# Mutations at the interface of an antibody Fv with a Bacteroidota sorting domain protein

Target, a secretion system C-terminal sorting domain-containing protein from Bacteroidota: MDCPPAPKPFTDKCIQMHIESLQPMLVEDSSHLTVLDCTTGRLVLKVLDIQGRVAKTVVTSMEEGNQRIALNMSDLRSGVYVLNAFFRDSFIKSFRFTKQ

Starting antibody Fv: VH: EVQLQESGPSLVKPSQTLSLTCSVTGDSITRLILSWIRKFPGNKLEYMGYISDDGSTKYHPSLKSRISITRDTSKNQYYLQLNSVTTEDTATYYCASFFGAVWGAGTTVTVSS VL: DIVLTQSPATLSVTPGDSVSLSCRASQSVNFLLHWYQQKSHESPRLLIKYADELESGIPSRFSGSGSGTDFTLSINSVETEDFGMYFCQQNNMRGSTFGGGTKLEIK

Co-folded model of the target and the binder:
């Protein structure tokens, strides 16, 4: 994670939002996103297919700490997708999954 | 099926603005993330930037001072503007889906006096 | 920018040979690496998406492997239609770059 160092004379309190996992990656109806060490802020998840179509957008407000976010994928057609996560408008990470 | 087609001038003079249109069929651009990519003489590809489903944009840092990607949702089109062109902007310009599964046919733009 | 270094720059082969093309990233791109073929006067054609997934309609003699920084496109038993340019691309919502390409040509 590209977290800038805190200005001197402050302690380094750059809070690193970390997205641990998306499980399961072979998805029937739902999956879960595990988030560690989060601060408050807006999380946006954009689920894309290879055609560049945004098949689903999830917006949620995050609390401090560790959280597990349930994701309903039952509305997606079968296929391969990439979930893109943005926190406070900054891209964080992508996850590949397959909808069965 | 999403389909993309570029249109615009084939010749632009130095210091002018290059303006291109991509016409999109098969889905609404409000559900798509769409890119501009160019190919220089000598077979070098450059990713210029994208426009997201919500209208937000991301540009290559080297172009950020000169580039604008916009859209018209009522026409289902998105646009490239590249200001202050030089002969080094001579290239074939492509519109493409974000992950590259769909490309337009490309339009060759020459920048010369 | 993430730099993608493709090697070799030119690969001369006889039809029927099996070949491997390399793409090396200057920093990790995870699985977000795609392979394209481009023939003269054509738009790029997606071959392999997400490092290792064959695009629909692409012959099974093409395959991709790798993750992170080192990626390979393999062509098992090159056919005459396979000659042309091959590009890798890293692409995520932060930005995208292309490799310099490998020319696959007849020996």
């Amino acid at each position: 994670m590209d977290c800038p160092p805190a200005p001197k004379p402050f302690t380094d309190k750059c809070i690193q939002m970390h997205i641990e996992s998306l499980q399961p990656m072979l998805v029937e109806d739902s999956s879960h996103l595990t988030v560690l060490d989060c601060t408050t802020g807006r999380l946006v998840l954009k689920v894309l297919d290879i055609q560049g179509r945004v098949a689903k957008t999830v917006v949620t407000s995050m609390e401090e700490g560790n959280q597990r976010i349930a994701l309903n994928m039952s509305d997606l057609r079968s296929g391969v997708y990439v979930l893109n996560a943005f926190f406070r408008d900054s891209f964080i990470k992508s996850f590949r999954f397959t909808k069965q | 099926e999403v389909q993309l087609q570029e249109s615009g001038p084939s010749l632009v003079k130095p210091s002018q603005t290059l303006s291109l249109t991509c016409s999109v069929t098969g889905d609404s651009i409000t559900r798509l993330i769409l890119s501009w990519i160019r190919k220089f003489p000598g077979n070098k590809l450059e990713y210029m930037g994208y426009i997201s489903d919500d209208g937000s944009t991301k540009y290559h840092p080297s172009l950020k001072s000169r580039i604008s990607i916009t859209r018209d949702t009522s026409k289902n089109q998105y646009y490239l503007q590249l200001n202050s062109v030089t002969t080094e902007d001579t290239a074939t310009y492509y519109c493409a889906s974000f992950f590259g599964a769909v490309w337009g046919a490309g339009t060759t733009v020459t920048v010369s006096s | 920018d993430i730099v993608l270094t493709q090697s070799p720059a030119t690969l001369s082969v006889t039809p029927g040979d099996s070949v491997s093309l390399s793409c090396r990233a200057s920093q990790s791109v995870n699985f977000l690496l795609h392979w394209y073929q481009q023939k003269s006067h054509e738009s790029p054609r997606l071959l392999i998406k997400y490092a290792d997934e064959l695009e629909s309609g692409i012959p099974s003699r093409f395959s991709g492997s790798g993750s992170g920084t080192d990626f390979t496109l393999s062509i098992n038993s090159v056919e005459t239609e396979d000659f042309g340019m091959y590009f890798c691309q890293q692409n995520n919502m932060r930005g995208s770059t292309f490799g310099g390409g490998t020319k696959l040509e007849i020996k």

The site comprised strand residues of the target, including K46, L48, V82, N84, F86, F91 and S94 to R96, and a loop running from I50 to V54. The heavy chain initially met K46, L48 and the end of that loop, while the light chain covered I50 and the strands from V80 to R96.

Residues are numbered sequentially along each chain, not by an antibody scheme. Binder residues are marked heavy-chain or light-chain, and unmarked contact partners belong to the target. All structures and outcomes were computed, and none was measured experimentally.

## CDR-L3 and other contact loops

The first mutant carried light-chain R94N, replacing an arginine that lay against F91 and hydrogen-bonded to its backbone. The mutation was expected to strengthen the complex, and this mutant became the reference, the best design so far and the basis for subsequent mutations. Asparagine kept the packing without the hydrogen bond. Elsewhere, light-chain K49 gained a hydrogen bond to the I50 backbone and heavy-chain S52 lost one to K46, so the benefit may have come from a small resettling of the Fv.

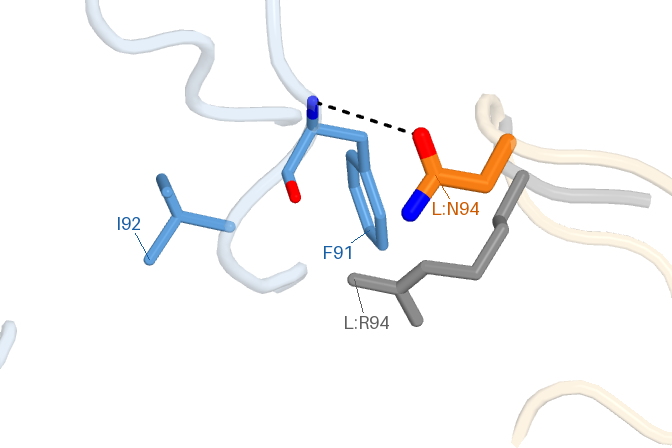
Light-chain R94N beside target F91 and I92, with the old side chain in gray, the new one in orange and target residues in blue. Here and below, any dashes link polar atoms that lie close in one sampled model; the text goes by what most predictions agree on, which may be fewer bonds.

Heavy-chain D54G + light-chain F31Y + light-chain N92R altered, respectively, a salt bridge to K46, a ring resting on V82, S94, F95 and R96, and a contact with F91. With these mutations, predicted engagement was severely impaired. No reliable binding pose emerged, and the loss could not be assigned to any one change.

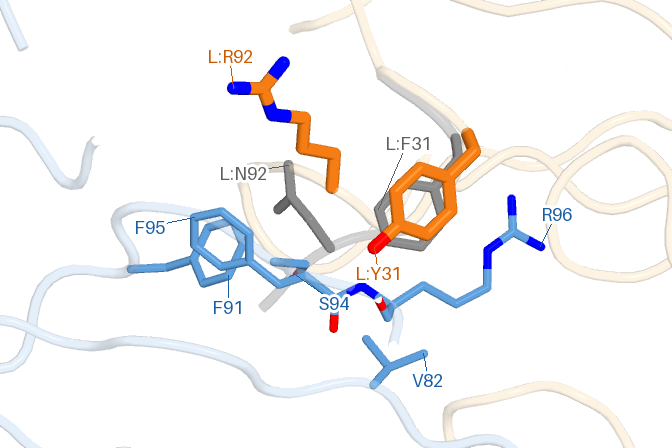
Light-chain F31Y + N92R overlaid on the reference pose, with target V82, F91, S94, F95 and R96.

## CDR-L2 and CDR-H2

Light-chain Y50W enlarged a ring that contacted I50 and V82. The mutant was predicted to bind worse than the reference. Tryptophan kept those contacts, reached V80 and R96, and hydrogen-bonded to R96 through its backbone, but the bond from light-chain K49 to I50 disappeared. The larger ring may have disturbed its neighbor more than the extra packing repaid.

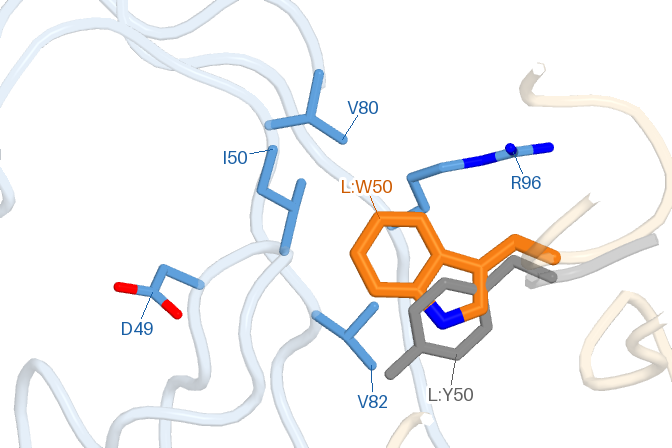
Light-chain Y50W among target I50, V80, V82 and R96.

Heavy-chain D54G, now alone, removed a carboxylate paired with K46. Modelled affinity fell. Glycine made no lasting target contact, and the light-chain K49 hydrogen bond was again lost. A new backbone hydrogen bond between heavy-chain I33 and G52, and packing of light-chain Y50 against R96, apparently did not make up for the missing charge pair.

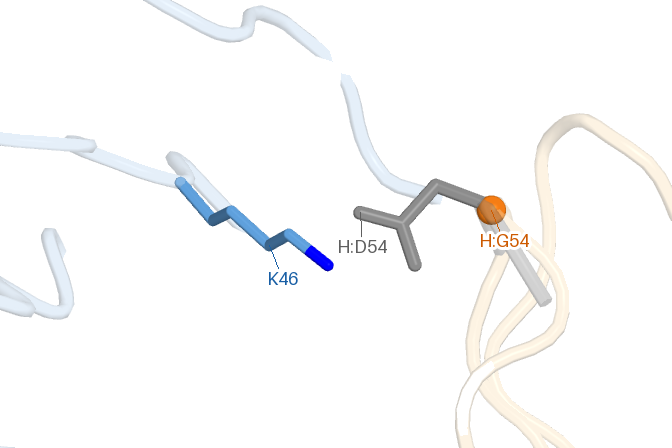
Heavy-chain D54G next to target K46.

## CDR-L1, CDR-L3 and the target strands

Light-chain F31L put a branched aliphatic side chain in place of the ring on V82, S94, F95 and R96. It was expected to weaken the complex greatly. The Fv could no longer be placed with confidence, suggesting that this patch needed a broad, flat ring as well as hydrophobicity.

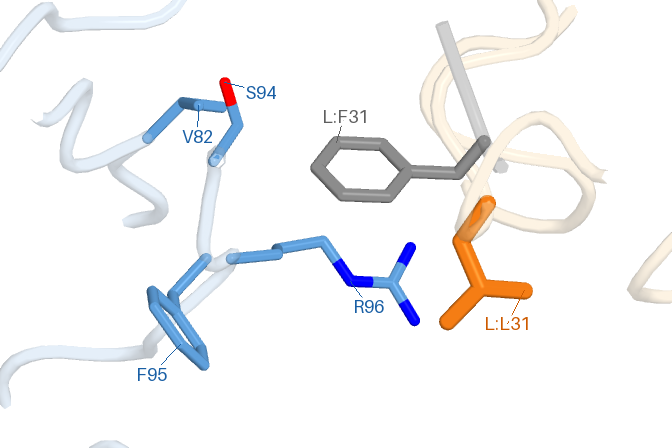
Light-chain F31L with target V82, S94, F95 and R96.

Light-chain L32I + D52G + N94H changed residues that touched S94, formed a salt bridge with R96 and rested on F91, respectively. Once the binder took these on, computed engagement dropped sharply, leaving no dependable pose. Loss of the salt bridge was a plausible contributor, although it was not tested separately.

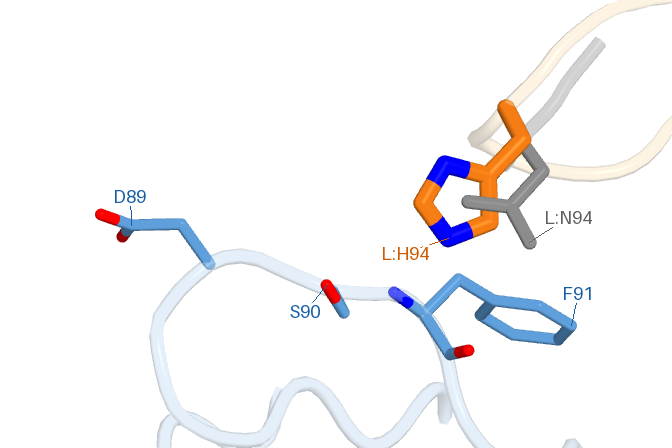
Light-chain N94H near target D89, S90 and F91.

Heavy-chain S52E + light-chain N92I + light-chain M93I replaced a serine that grazed K46, an asparagine against F91 and a methionine spanning N84, F86 and F91. This mutant was predicted to bind far worse, and its orientation on the target was uncertain. Adjacent β-branched residues may have fitted poorly around F91, but their effect was inseparable from that of the glutamate.

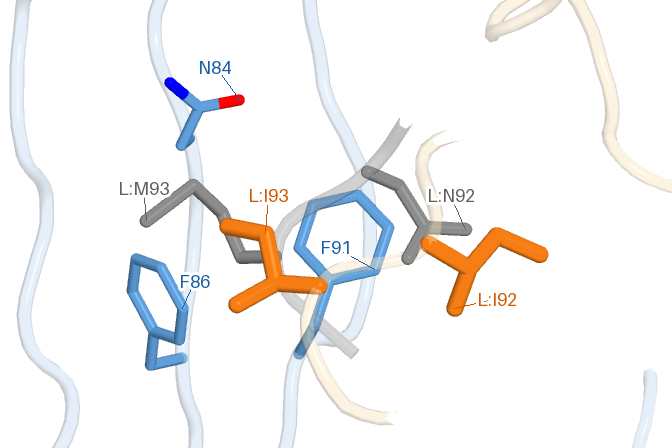
Light-chain N92I + M93I facing target N84, F86 and F91.

Light-chain M93Y exchanged the same methionine, over N84, F86 and F91, for an aromatic residue. Predicted affinity rose, and the mutant became the reference. Tyrosine retained that packing and added a hydrogen bond to N84, probably suiting a patch where an amide sits among aromatic rings. Heavy-chain D27 also reached R53 and light-chain L32 reached F91, whereas heavy-chain F99 left L48 and light-chain Y50 left I50.

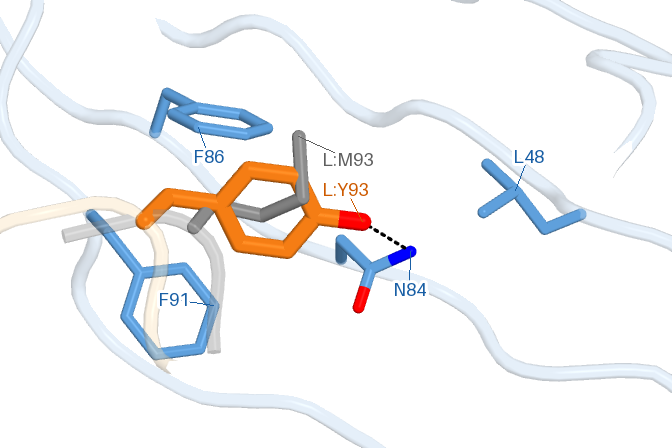
Light-chain M93Y with target L48, N84, F86 and F91.

Light-chain N92Y introduced a ring at the adjacent position, where asparagine lay against F91. The mutation was expected to destabilize the complex substantially. No well-defined pose remained to explain why, though the position may have lacked room for a bulky side chain.

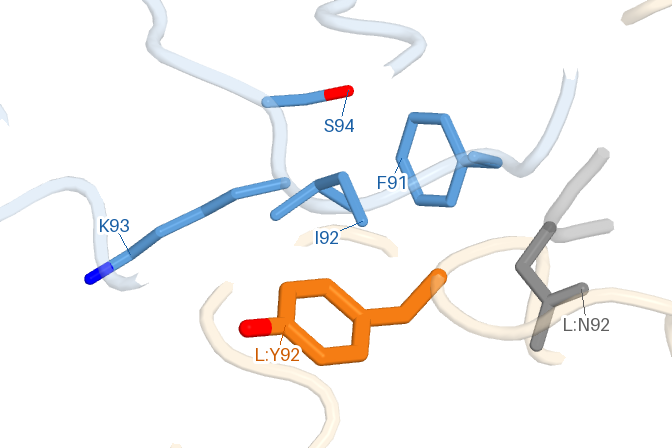
Light-chain N92Y alongside target F91, I92, K93 and S94.

Light-chain F31H substituted a smaller, polar ring for the phenylalanine on V82, S94, F95 and R96. With histidine there, modelled engagement was severely impaired and no convincing pose was found. Taken with the leucine result, this suggested a need for both aromatic shape and a nonpolar face.

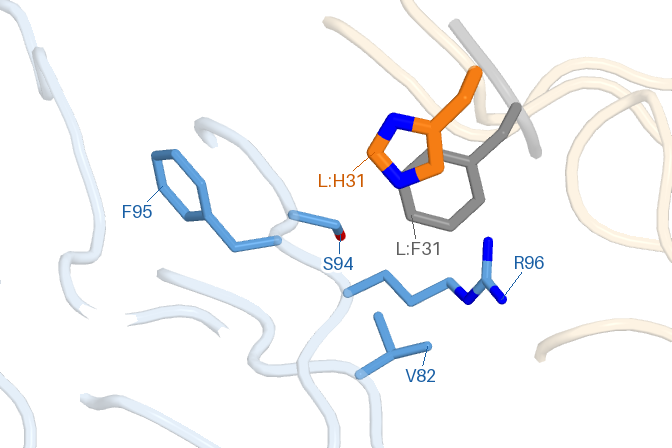
Light-chain F31H against target V82, S94, F95 and R96.

## Heavy-chain loops and their light-chain partners

Heavy-chain K58Y + heavy-chain F99Q + light-chain N30D changed a lysine with no persistent target contact, a phenylalanine on Q51 and G52, and an asparagine that brushed S94. The mutant was predicted to bind far worse. The Fv shifted, with the new glutamine on L48, the aspartate paired with K93 and the tyrosine just reaching D89. Despite further heavy-chain contacts with K46, F86 and F91, light-chain F31 lost V82, S94 and F95, which probably outweighed the gains.

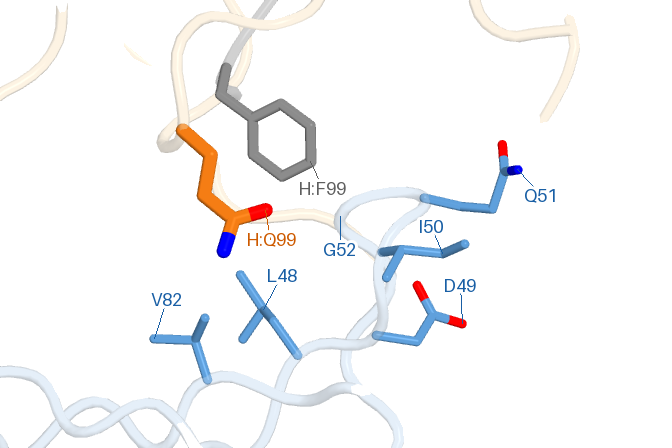
Heavy-chain F99Q near target L48, I50, Q51 and G52.

Heavy-chain G26S + heavy-chain L32M + light-chain Y93W replaced a glycine that skimmed R53, a leucine packed against R53, and the tyrosine on N84, F86 and F91. Computed affinity increased, and all three mutations were carried into the reference. Tryptophan kept the packing and the N84 hydrogen bond while extending to K46 and L48. Neither new heavy-chain residue held a steady target contact, and heavy-chain R31 came near the like-charged R53. The broader indole was a plausible source of the gain, but its share was not isolated.

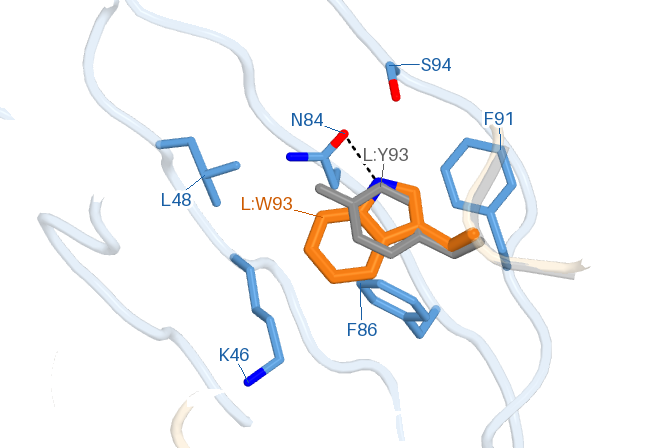
Light-chain Y93W among target K46, L48, N84, F86 and F91.

Light-chain W93F swapped that indole, which spanned K46, L48, N84, F86 and F91, for a phenyl ring. This was expected to weaken the complex. Phenylalanine still touched N84, F86 and F91 but lost K46, L48 and the hydrogen bond, implying that reach, a polar group or both mattered here.

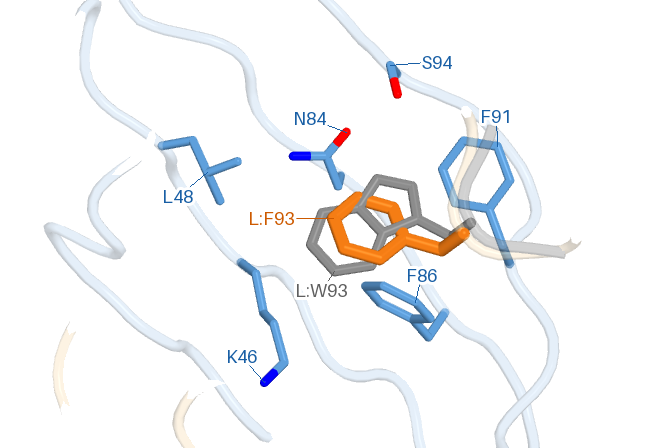
Light-chain W93F with target K46, L48, N84, F86 and F91.

Light-chain N30D, on its own, added a charge where asparagine lightly touched S94. Predicted engagement was roughly preserved, and the reference was retained. Aspartate made the same marginal contact, without the K93 salt bridge seen earlier, so it was unlikely to have caused that triple mutant's loss by itself.

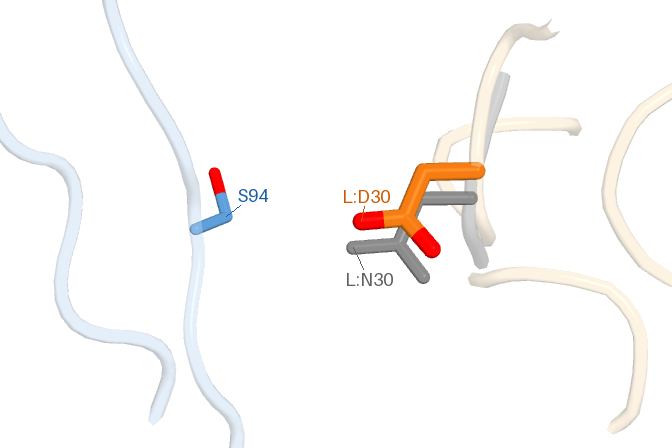
Light-chain N30D beside target S94.

Heavy-chain I33E + S52Q + D53L altered an isoleucine on L48 and V54, a serine at the fringe of K46, and an aspartate that paired with K46 and touched V54. The mutant bound far worse in the model and had no trustworthy pose. Placing a charge against nonpolar residues and removing a salt bridge could each have contributed.

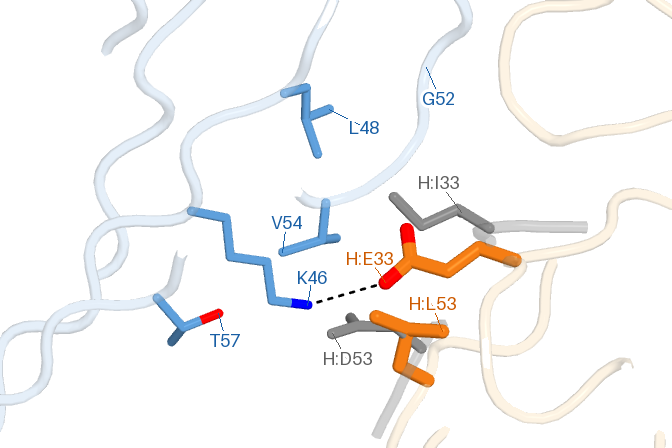
Heavy-chain I33E + D53L near target K46, L48, G52, V54 and T57.

Light-chain F31Y + W93F + N94E changed the ring on V82 and S94 to R96, the indole bonded to N84, and an asparagine by then only grazing F91. Predicted affinity fell steeply, and the binding mode was unresolved. Light-chain W93F alone had cost less, so the added hydroxyl, the new charge or the combination probably did further harm.

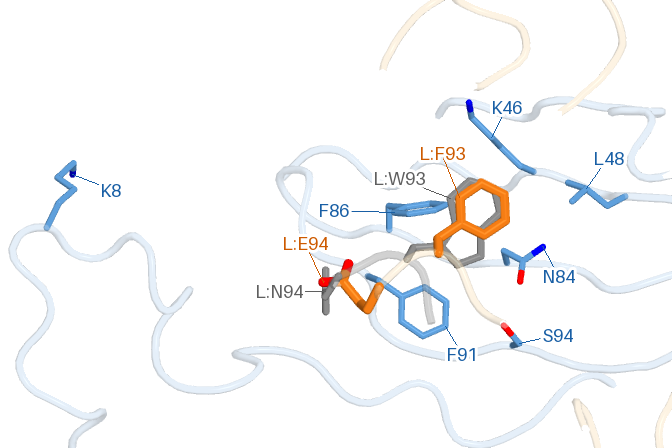
Light-chain W93F + N94E with target K46, L48, N84, F86 and F91.

## The whole interface

The best design carried heavy-chain G26S + L32M and light-chain M93W + R94N. It was predicted to bind far better than the starting Fv, with a confidently modelled interface.

Final design: VH: EVQLQESGPSLVKPSQTLSLTCSVTSDSITRMILSWIRKFPGNKLEYMGYISDDGSTKYHPSLKSRISITRDTSKNQYYLQLNSVTTEDTATYYCASFFGAVWGAGTTVTVSS VL: DIVLTQSPATLSVTPGDSVSLSCRASQSVNFLLHWYQQKSHESPRLLIKYADELESGIPSRFSGSGSGTDFTLSINSVETEDFGMYFCQQNNWNGSTFGGGTKLEIK

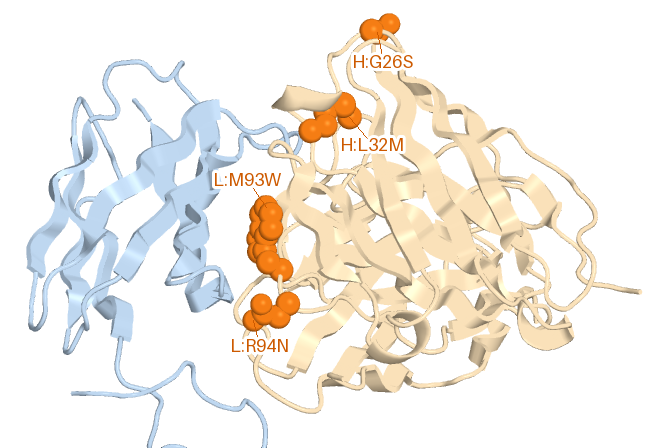
The final complex, with the target in pale blue, the binder in pale orange and side chains that differ from the start as orange spheres.

The predictions favored light-chain aromatics against the target strands. Light-chain position 93 did best with a large ring able to hydrogen-bond to N84, with tryptophan also reaching K46 and L48. Light-chain position 31 favored phenylalanine over leucine or histidine, position 50 tyrosine over tryptophan, and positions 92 and 94 a compact asparagine near F91.

Around these, the favored design met basic target residues with carboxylates: heavy-chain D53 and D54 at K46, heavy-chain D27 at R53, and light-chain D52 and E53 at R96. Of those, only heavy-chain D54 was tested alone. The design also kept nonpolar heavy-chain I33 on L48 and V54, and the light-chain K49 hydrogen bond to the I50 backbone. The predictions argued against removing charge pairs at K46, adding bulk at light-chain position 92, or gaining contacts elsewhere at the cost of unseating light-chain F31.